Interviewer: The target is a TNase-like domain-containing protein from Actinomycetota, possibly a single domain of it, with this sequence: MMRCRALRALAPVALLLIAGGCGTDAGSPADTTTSTRDHHAANAVVERVVDGDTIVARIGGRSETVRLIGVDAPESVAPTRPVQCYGKEASLYLADMLPAGTEISLMRDVEARDVYDRLLGYVVRTSDGLFVNLELVAAGYAAVLNYPPNDHYADVLDRAQAEAVVSGLGLWSACGGPDVPLD

The starting binder is a nanobody, numbered sequentially along its chain: DVQLVESGGGSVQAGGSLRLSCAASGKTDDIDQVGWFRQAPGKEREGVAAGIDDKDTFYYADSVKGRFTVSLDNAENTVYLQMNSLKPEDTALYYCAAMQNLRHEDGQRIPYDYWGQGTQVTVSS

Predicted complex (target, then binder):
């Protein structure tokens, strides 16, 4: 049951900001450069949301099915699996975040595709920097799914789930936990 | 497969203490997150405490913060919930839960959380 926590150290950004003048005041680029390096230029456009953890995105003129890494939304589609409590809510929430035409930055981890040939990715909405995988967990629309080796953000997702659990967010209060069948 | 068995429930007077145990057995190596939940009669099950099992970082519901403490015994694969200053509102069936990292290889979805059968806590006013 022992786990090592991976902490990311940001690149030495202070050198560039010093050369650029006042880089550390409130609302400065230093806040952006010290908080995360996962803000990227758009490389995909959302075509549609399939369910609470799967989208279709256009990448370089091709449509690709993208499975969000680190999250497991309740099942919203029969018949191969039982429909689960909060599945429709998770699907609608993701669709509200990512309407068709939304520009996103799709980032891979170690393994790029699953056994169904879907892309595996982290999704950042480029207009405001929203980390969609994290938001689903933090708001209680998905449980974490930690599946090595695609576990780069596992620590932050685990913390977000623990906070959502004790705050009773989403599925944690409405369903009493994940994987609850919908009667 | 992981099995969770809770114990240590019982009846106490308000202001008393109990310690719940959650013994884990089976394939426990990949457990990622552990937590305690409770369900009072007529209410939905709610999270009481949650955290990463290899750290001392645990989160608590506001209603129990400062009174309840989670601890781990990795040698015994056991999670404890120390409950102090108990109130009648703490009366509930208490469950431990664990989250596992791995998917089942045959395409069947393995539950990422395992639940015990629950242990009853009753606090008299």
């Amino acid at each position: 049951m022992m786990r090592c926590r991976a902490l990311r150290a940001l690149a030495p950004v202070a050198l560039l900001l010093i050369a650029g003048g006042c880089g550390t005041d409130a609302g400065s680029p230093a806040d952006t450069t010290t908080s995360t390096r996962d803000h990227h230029a758009a490389n995909a456009v959302v075509e549609r949301v399939v369910d609470g953890d799967t989208i279709v995105a256009r990448i370089g003129g091709r449509s690709e099915t993208v499975r969000l890494i680190g999250v497991d939304a309740p099942e919203s589609v029969a018949p191969t699996r039982p429909v689960q409590c909060y599945g429709k809510e998770a699907s609608l929430y993701l669709a509200d975040m990512l309407p068709a035409g939304t520009e996103i930055s799709l980032m891979r981890d170690v393994e790029a595709r699953d056994v169904y040939d879907r892309l595996l990715g982290y999704v950042v909405r480029t207009s405001d920097g929203l980390f969609v995988n994290l938001e689903l967990v933090a708001a209680g629309y998905a449980a974490v799914l930690n599946y090595p080796p695609n576990d780069h953000y596992a620590d932050v997702l685990d913390r977000a789930q623990a906070e959502a659990v004790v705050s009773g967010l989403g599925l944690w209060s409405a369903c009493g936990g994940p994987d609850v069948p919908l009667d | 497969d992981v099995q969770l068995v809770e114990s240590g429930g019982g009846s106490v007077q308000a202001g008393g203490s109990l310690r719940l145990s959650c013994a884990a057995s089976g394939k426990t190596d990949d457990i990622d997150q552990v937590g305690w939940f409770r369900q009072a009669p007529g209410k939905e099950r709610e999270g009481v405490a949650a955290g990463i099992d290899d750290k001392d970082t645990f989160y608590y519901a506001d209603s129990v913060k400062g009174r309840f403490t989670v601890s781990l015994d990795n040698a015994e694969n056991t999670v404890y919930l120390q409950m102090n200053s108990l109130k009648p509102e703490d009366t509930a069936l208490y469950y431990c839960a664990a989250m596992q990292n791995l998917r089942h290889e045959d395409g069947q979805r393995i539950p990422y959380d395992y639940w015990g059968q629950g242990t009853q806590v009753t606090v008299s006013s």

How does it sit?

Designer: Mostly against a target helix. The binder's CDR2 residues Ala50, Ile52 and Tyr59 cover the stretch from Asp158 to Val166, while framework Phe37 rests on the target's Val165 and Trp172. In CDR3, Arg103 lies against the target's Tyr147. All structures and binding effects here are computed estimates that only experiments could confirm.

Interviewer: The first candidate mutates the binder with Asp32Phe in CDR1 and Pro111Arg in CDR3. What happens?

Designer: It is a far better predicted binder and becomes the baseline. Asp32 sat near the target's Asp158, like charge against like, whereas phenylalanine packs against that residue and Val144. Pro111 only grazed the target's Asp179, but arginine forms salt bridges with Asp72 and Asp179 and lies against Ala143 and Pro178. The pose shifts, and the binder's Lys55 pairs with Asp155. Both mutations plausibly suit an acidic surface, though their shares can't be separated.

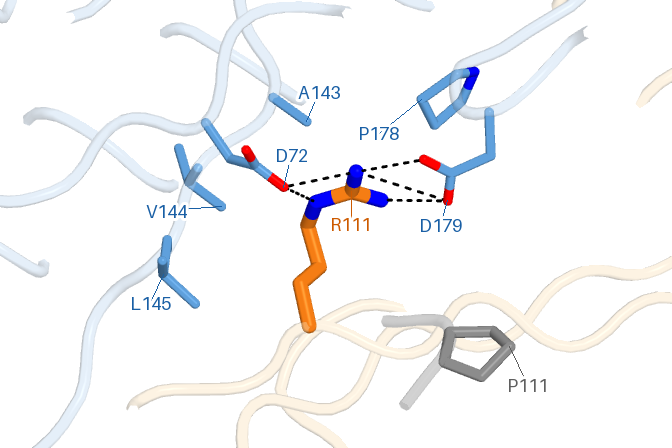
Pro111Arg near the target's Asp72 and Asp179, with the old binder overlaid on the new pose, the old side chain gray, the new orange and target residues blue. The close-ups each come from a single predicted structure, whose polar contacts are dashed; the text follows the consensus of the predictions, so the two can differ.

Interviewer: What about Phe32Glu with Arg111Leu?

Designer: The pair is predicted to be strongly deleterious. Glu32 hydrogen-bonds to the target's Asn146 but puts negative charge back beside Asp158. Leu111 touches the target's Asp72 and Leu145, yet cannot make salt bridges. Poorer charge matching is the likely cost, and the baseline stays.

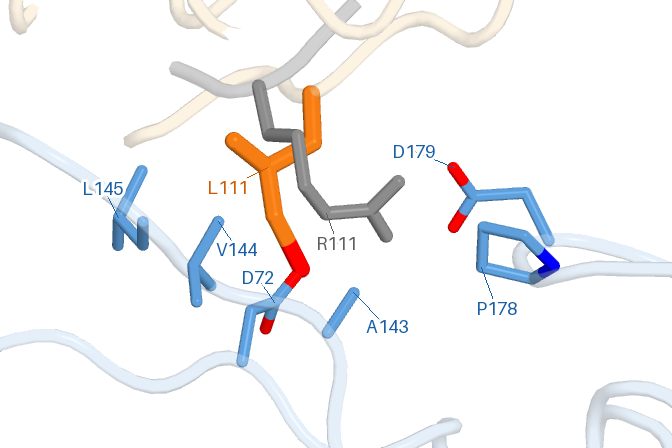
Arg111Leu among the target's Asp72, Leu145 and Asp179.

Interviewer: And Lys55Thr in CDR2, together with Arg103Lys?

Designer: These are predicted to be about neutral and aren't kept. Thr55 gives up the salt bridge to the target's Asp155. Arg103 paired with the target's Glu111 and hydrogen-bonded to Tyr147 and Pro148, while lysine merely brushes Tyr147. Those polar contacts appear dispensable here.

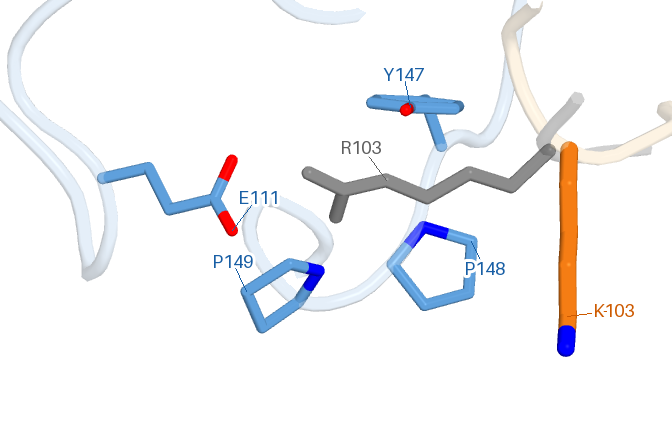
Arg103Lys beside the target's Glu111, Tyr147 and Pro148.

Interviewer: How does Asp56Asn in CDR2 fare with Arg103Ser?

Designer: That makes a much poorer predicted binder, so we keep the baseline. Position 56 has no stable target contact either way. Ser103 loses all of arginine's contacts, and the pose shifts, with the binder's Leu102 moving onto the target's Leu145 and Asn146. Since lysine was tolerated, length or positive charge may matter at 103.

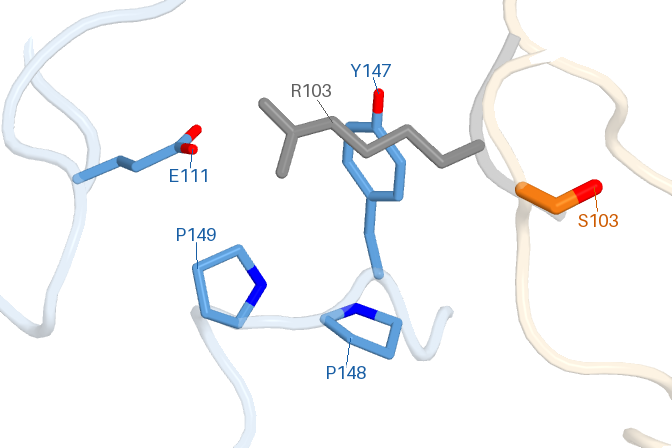
Arg103Ser with the target's Glu111, Tyr147 and Pro148.

Interviewer: Suppose we combine Tyr59His and Arg111Tyr.

Designer: The predicted effect is severely deleterious, and both are dropped. No reliable pose emerges, so I can only describe what is given up: Tyr59 covered the target's Ala162, Glu163 and Val166, and Arg111 paired with Asp72 and Asp179. Histidine offers a smaller ring, and tyrosine no positive charge.

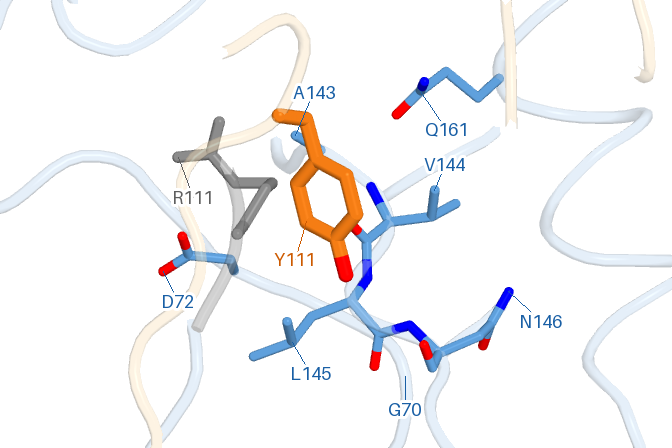
Arg111Tyr overlaid on the baseline pose, near the target's Asp72, Ala143 and Leu145.

Interviewer: What do Ala50Met and, in CDR3, Met99Lys do?

Designer: They give a poorer predicted binder and are set aside. Met50 extends alanine's contact with the target's Ala162 to Val165 and Val166. But Met99 rested on the target's Trp172, and lysine leaves it, just skimming Ala143, Val144 and Gln161. A charge probably fits badly at that greasy spot, although the bulkier residue at 50 could also contribute.

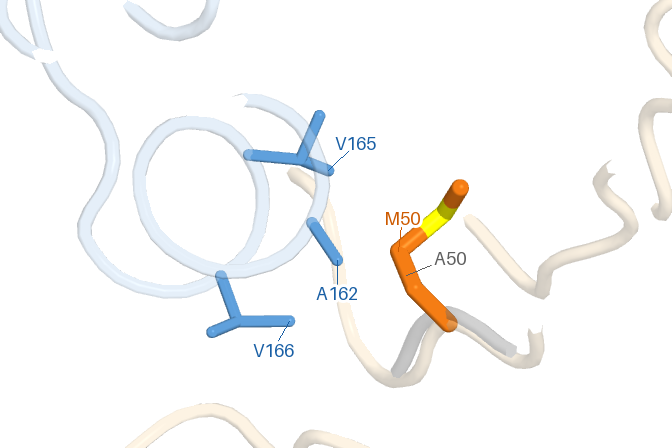
Ala50Met against the target's Ala162, Val165 and Val166.

Interviewer: Next comes Asp56Tyr with Arg111Glu.

Designer: This candidate is a far poorer predicted binder, leaving the baseline unchanged. Its placement is too uncertain to read contacts from. Asp56 had no steady partner to lose, but glutamate at 111 would face the target's Asp72 and Asp179 in the baseline pose, presumably turning attraction into repulsion.

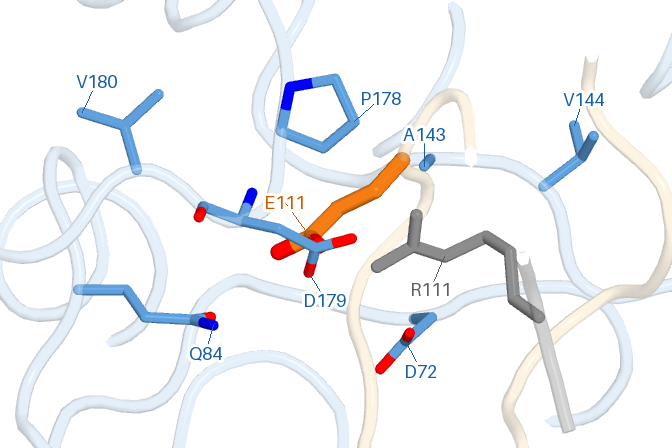
Arg111Glu overlaid on the baseline pose, near the target's Asp72 and Asp179.

Interviewer: And Arg103Gln plus Gly107Ile, both in CDR3?

Designer: Together they are predicted to be highly deleterious, so neither stays. Again the model finds no dependable pose. Glutamine removes the charge that paired with the target's Glu111. Gly107 only brushed the target's Val115, but a branched replacement might restrict the loop's shape. Either could be responsible.

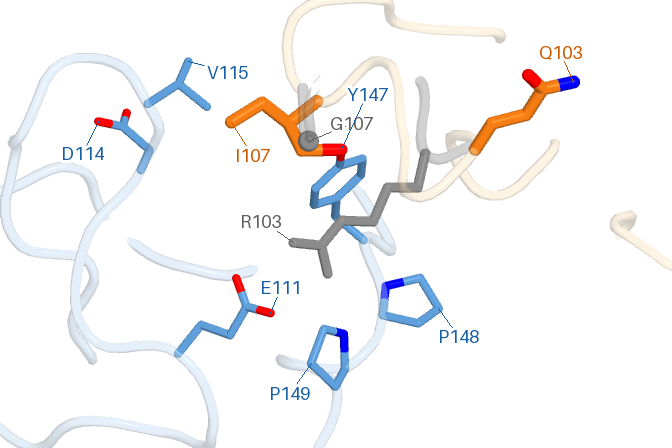
Arg103Gln and Gly107Ile near the target's Glu111, Val115 and Tyr147.

Interviewer: What about Gln33Thr in CDR1 with Asp106Val in CDR3?

Designer: The result is a much poorer predicted binder, and the baseline holds. Gln33 hydrogen-bonded to the target's Gln161 and the backbone of Asp158, and packed against Ala162. Asp106 hardly met the target's Val115. Threonine may be too short to reach the helix, but without a trustworthy pose that is conjecture.

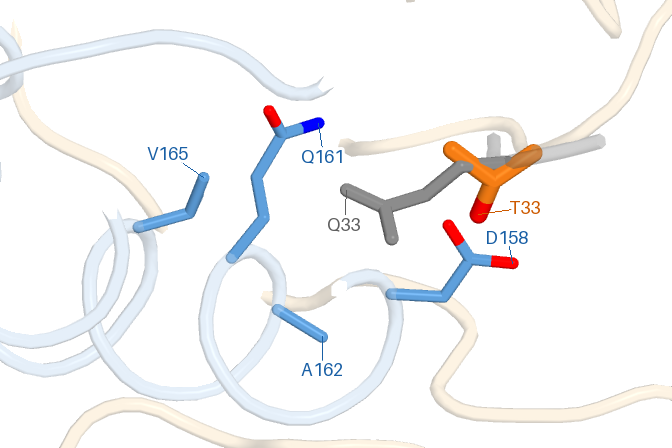
Gln33Thr overlaid on the baseline pose, by the target's Asp158, Gln161 and Ala162.

Interviewer: How about Gln33Phe with Met99Phe?

Designer: This pair is predicted to be beneficial and joins the baseline. Phe33 trades glutamine's hydrogen bonds for packing against the target's Ala162 and Val165. Phe99 keeps methionine's contact with Trp172 and also reaches Gln161 and Pro178. Broad nonpolar rings seem to suit this patch, even though the binder's Lys55 loses its salt bridge.

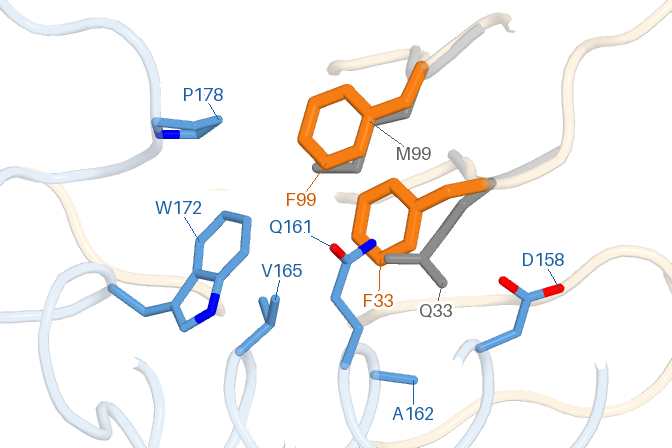
Gln33Phe and Met99Phe among the target's Gln161, Ala162, Val165, Trp172 and Pro178.

Interviewer: From there, what do Phe99Leu and, also in CDR3, Asp113Tyr give?

Designer: A far poorer predicted binder, which isn't kept. Leu99 holds none of phenylalanine's contacts. Tyr113 replaces a charge that sat near the target's Asp179 and settles on Trp172 and Pro178. The pose shifts, and the binder's Phe32 and Phe33 lose Val144 and Val165, respectively. Tyrosine may be competing for the surface that Phe99 occupied.

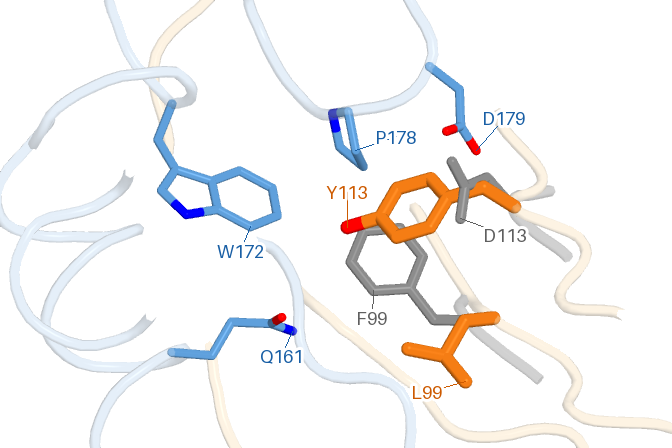
Phe99Leu and Asp113Tyr around the target's Trp172, Pro178 and Asp179.

Interviewer: And Tyr59His with Phe99Asp?

Designer: Those are predicted to be strongly deleterious and are discarded. The nanobody adopts a different pose in which neither new residue has a steady partner. Tyr59's packing on the target's Ala162 and Val166 is gone, as is Phe99's on Trp172. Burying aspartate against that ring would probably be costly.

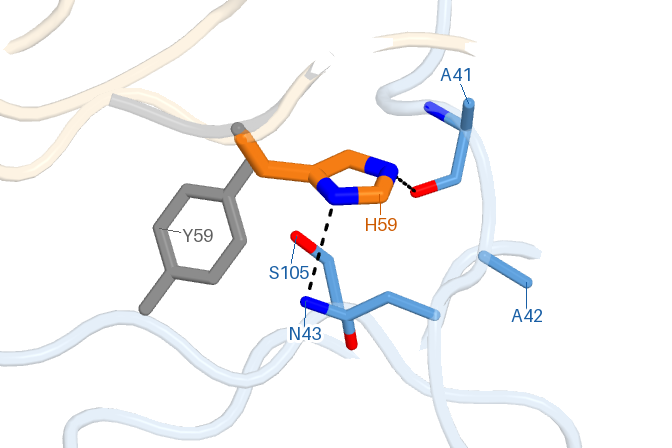
Tyr59His with the old binder overlaid on the new pose, near the target's Ala41, Ala42, Asn43 and Ser105.

Interviewer: What happens with Phe33Tyr and, in CDR3, Asn101Asp?

Designer: It is a poorer predicted binder, so the baseline stands. Tyr33 loses phenylalanine's hold on the target's Ala162 and Val165, perhaps because its hydroxyl is hard to accommodate. Asp101 keeps asparagine's hydrogen bond to the target's Asn146 backbone and adds contact with Leu145, but brings negative charge toward an acidic surface.

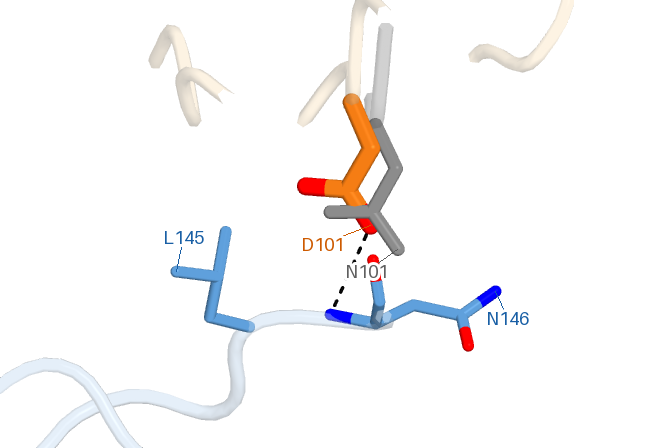
Asn101Asp beside the target's Leu145 and Asn146.

Interviewer: Now take Arg111Ser with Asp113Tyr.

Designer: The combination is predicted to be deleterious and isn't adopted. Ser111 forfeits the salt bridges, scarcely reaching the target's Asp72 and Leu145. Tyr113 packs against Pro178, but the pose shifts, and the binder's Phe32 and Phe33 again lose their valine partners. Removing the like charge at 113 apparently doesn't compensate.

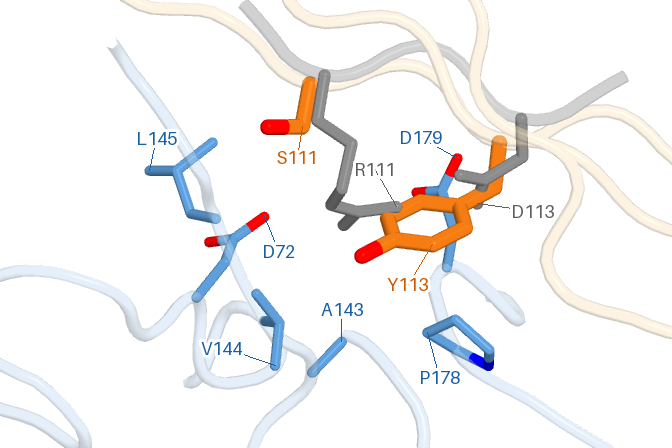
Arg111Ser and Asp113Tyr near the target's Asp72, Pro178 and Asp179.

Interviewer: What about Gln108Leu in CDR3 with Asp113Lys?

Designer: That is a much poorer predicted binder, and the baseline remains. Leu108 swaps a hydrogen bond to the target's Tyr116 for packing against it. Lys113 touches Asp179 and hydrogen-bonds to the Pro178 backbone, which looks attractive. However, the binder's Phe33 loses Val165 and Phe99 loses Trp172, so a local gain may disturb more valuable packing.

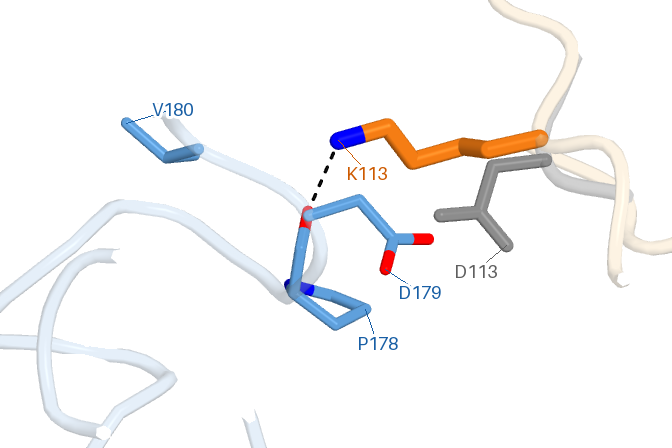
Asp113Lys by the target's Pro178, Asp179 and Val180.

Interviewer: And Asn101Ala with Arg103Lys?

Designer: This is a better predicted binder and becomes the baseline. Ala101 gives up the hydrogen bond to the target's Asn146 backbone and packs against Tyr147. Lys103 also lies on Tyr147, without arginine's links to the target's Glu111 and Pro148. Lysine appeared in a neutral pair earlier, which hints at a role for alanine, but neither is tested alone and the contacts don't fully explain the gain.

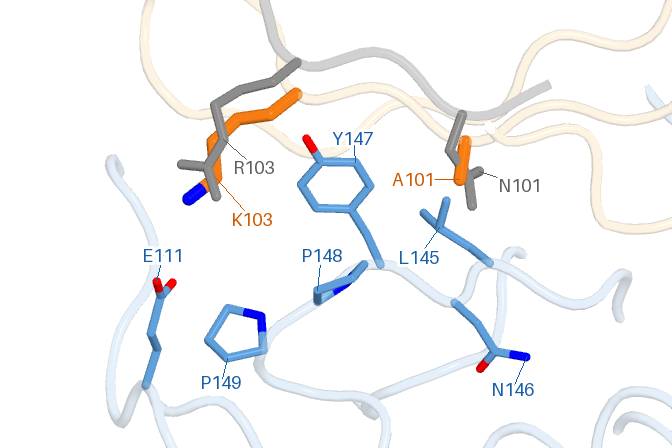
Asn101Ala and Arg103Lys around the target's Glu111, Asn146 and Tyr147.

Interviewer: How do Ala101Val and Asp113Asn compare?

Designer: They are predicted to be roughly neutral and aren't carried forward. Val101 keeps the target's Tyr147 and adds Leu145, while Asn113 replaces the like-charge encounter with Asp179 by a hydrogen bond. Meanwhile the binder's Phe99 loses Gln161 and Gln108 stops packing on Tyr116, so gains and losses may cancel.

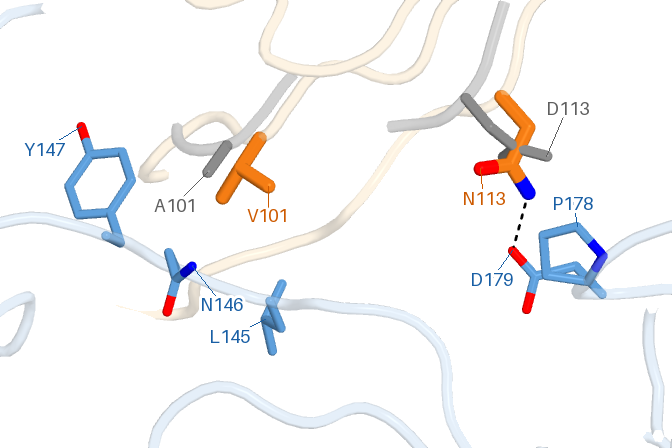
Ala101Val and Asp113Asn near the target's Leu145, Tyr147 and Asp179.

Interviewer: Which design comes out best overall?

Designer: The one carrying Asp32Phe, Gln33Phe, Met99Phe, Asn101Ala, Arg103Lys and Pro111Arg. It is a far better predicted binder than the start, with a confidently modelled interface and this sequence: DVQLVESGGGSVQAGGSLRLSCAASGKTDDIFFVGWFRQAPGKEREGVAAGIDDKDTFYYADSVKGRFTVSLDNAENTVYLQMNSLKPEDTALYYCAAFQALKHEDGQRIRYDYWGQGTQVTVSS

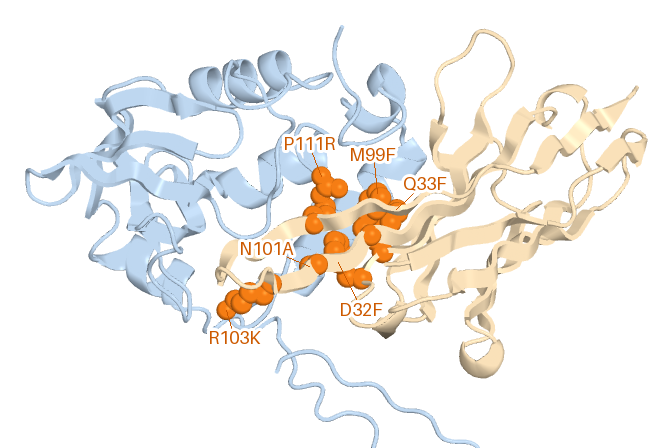
The whole final complex, with the target pale blue, the binder pale orange and side chains that differ from the start as orange spheres.

Interviewer: So what does this target want from a binder?

Designer: The predictions favor nonpolar coverage of the helix and its neighboring loops, with well-placed positive charge. That means phenylalanine at binder position 32 against the target's Val144, at 33 against Val165, and at 99 against Trp172 and Pro178, supported by the binder's Phe37, Ala50, Ile52 and Tyr59. They favor arginine at 111 for the target's Asp72 and Asp179, since every candidate replacing it fares worse. Against the target's Tyr147, they favor a small nonpolar residue at 101 and a long, positive one at 103. The target's Glu111 ends up paired with the binder's Arg109.

Mutations come in pairs, so individual blame is uncertain. Still, the predictions argue against acids at 32 or 111, charges at 99, threonine or tyrosine at 33, histidine at 59, and tyrosine or lysine at 113, where new contacts come with lost aromatic packing nearby.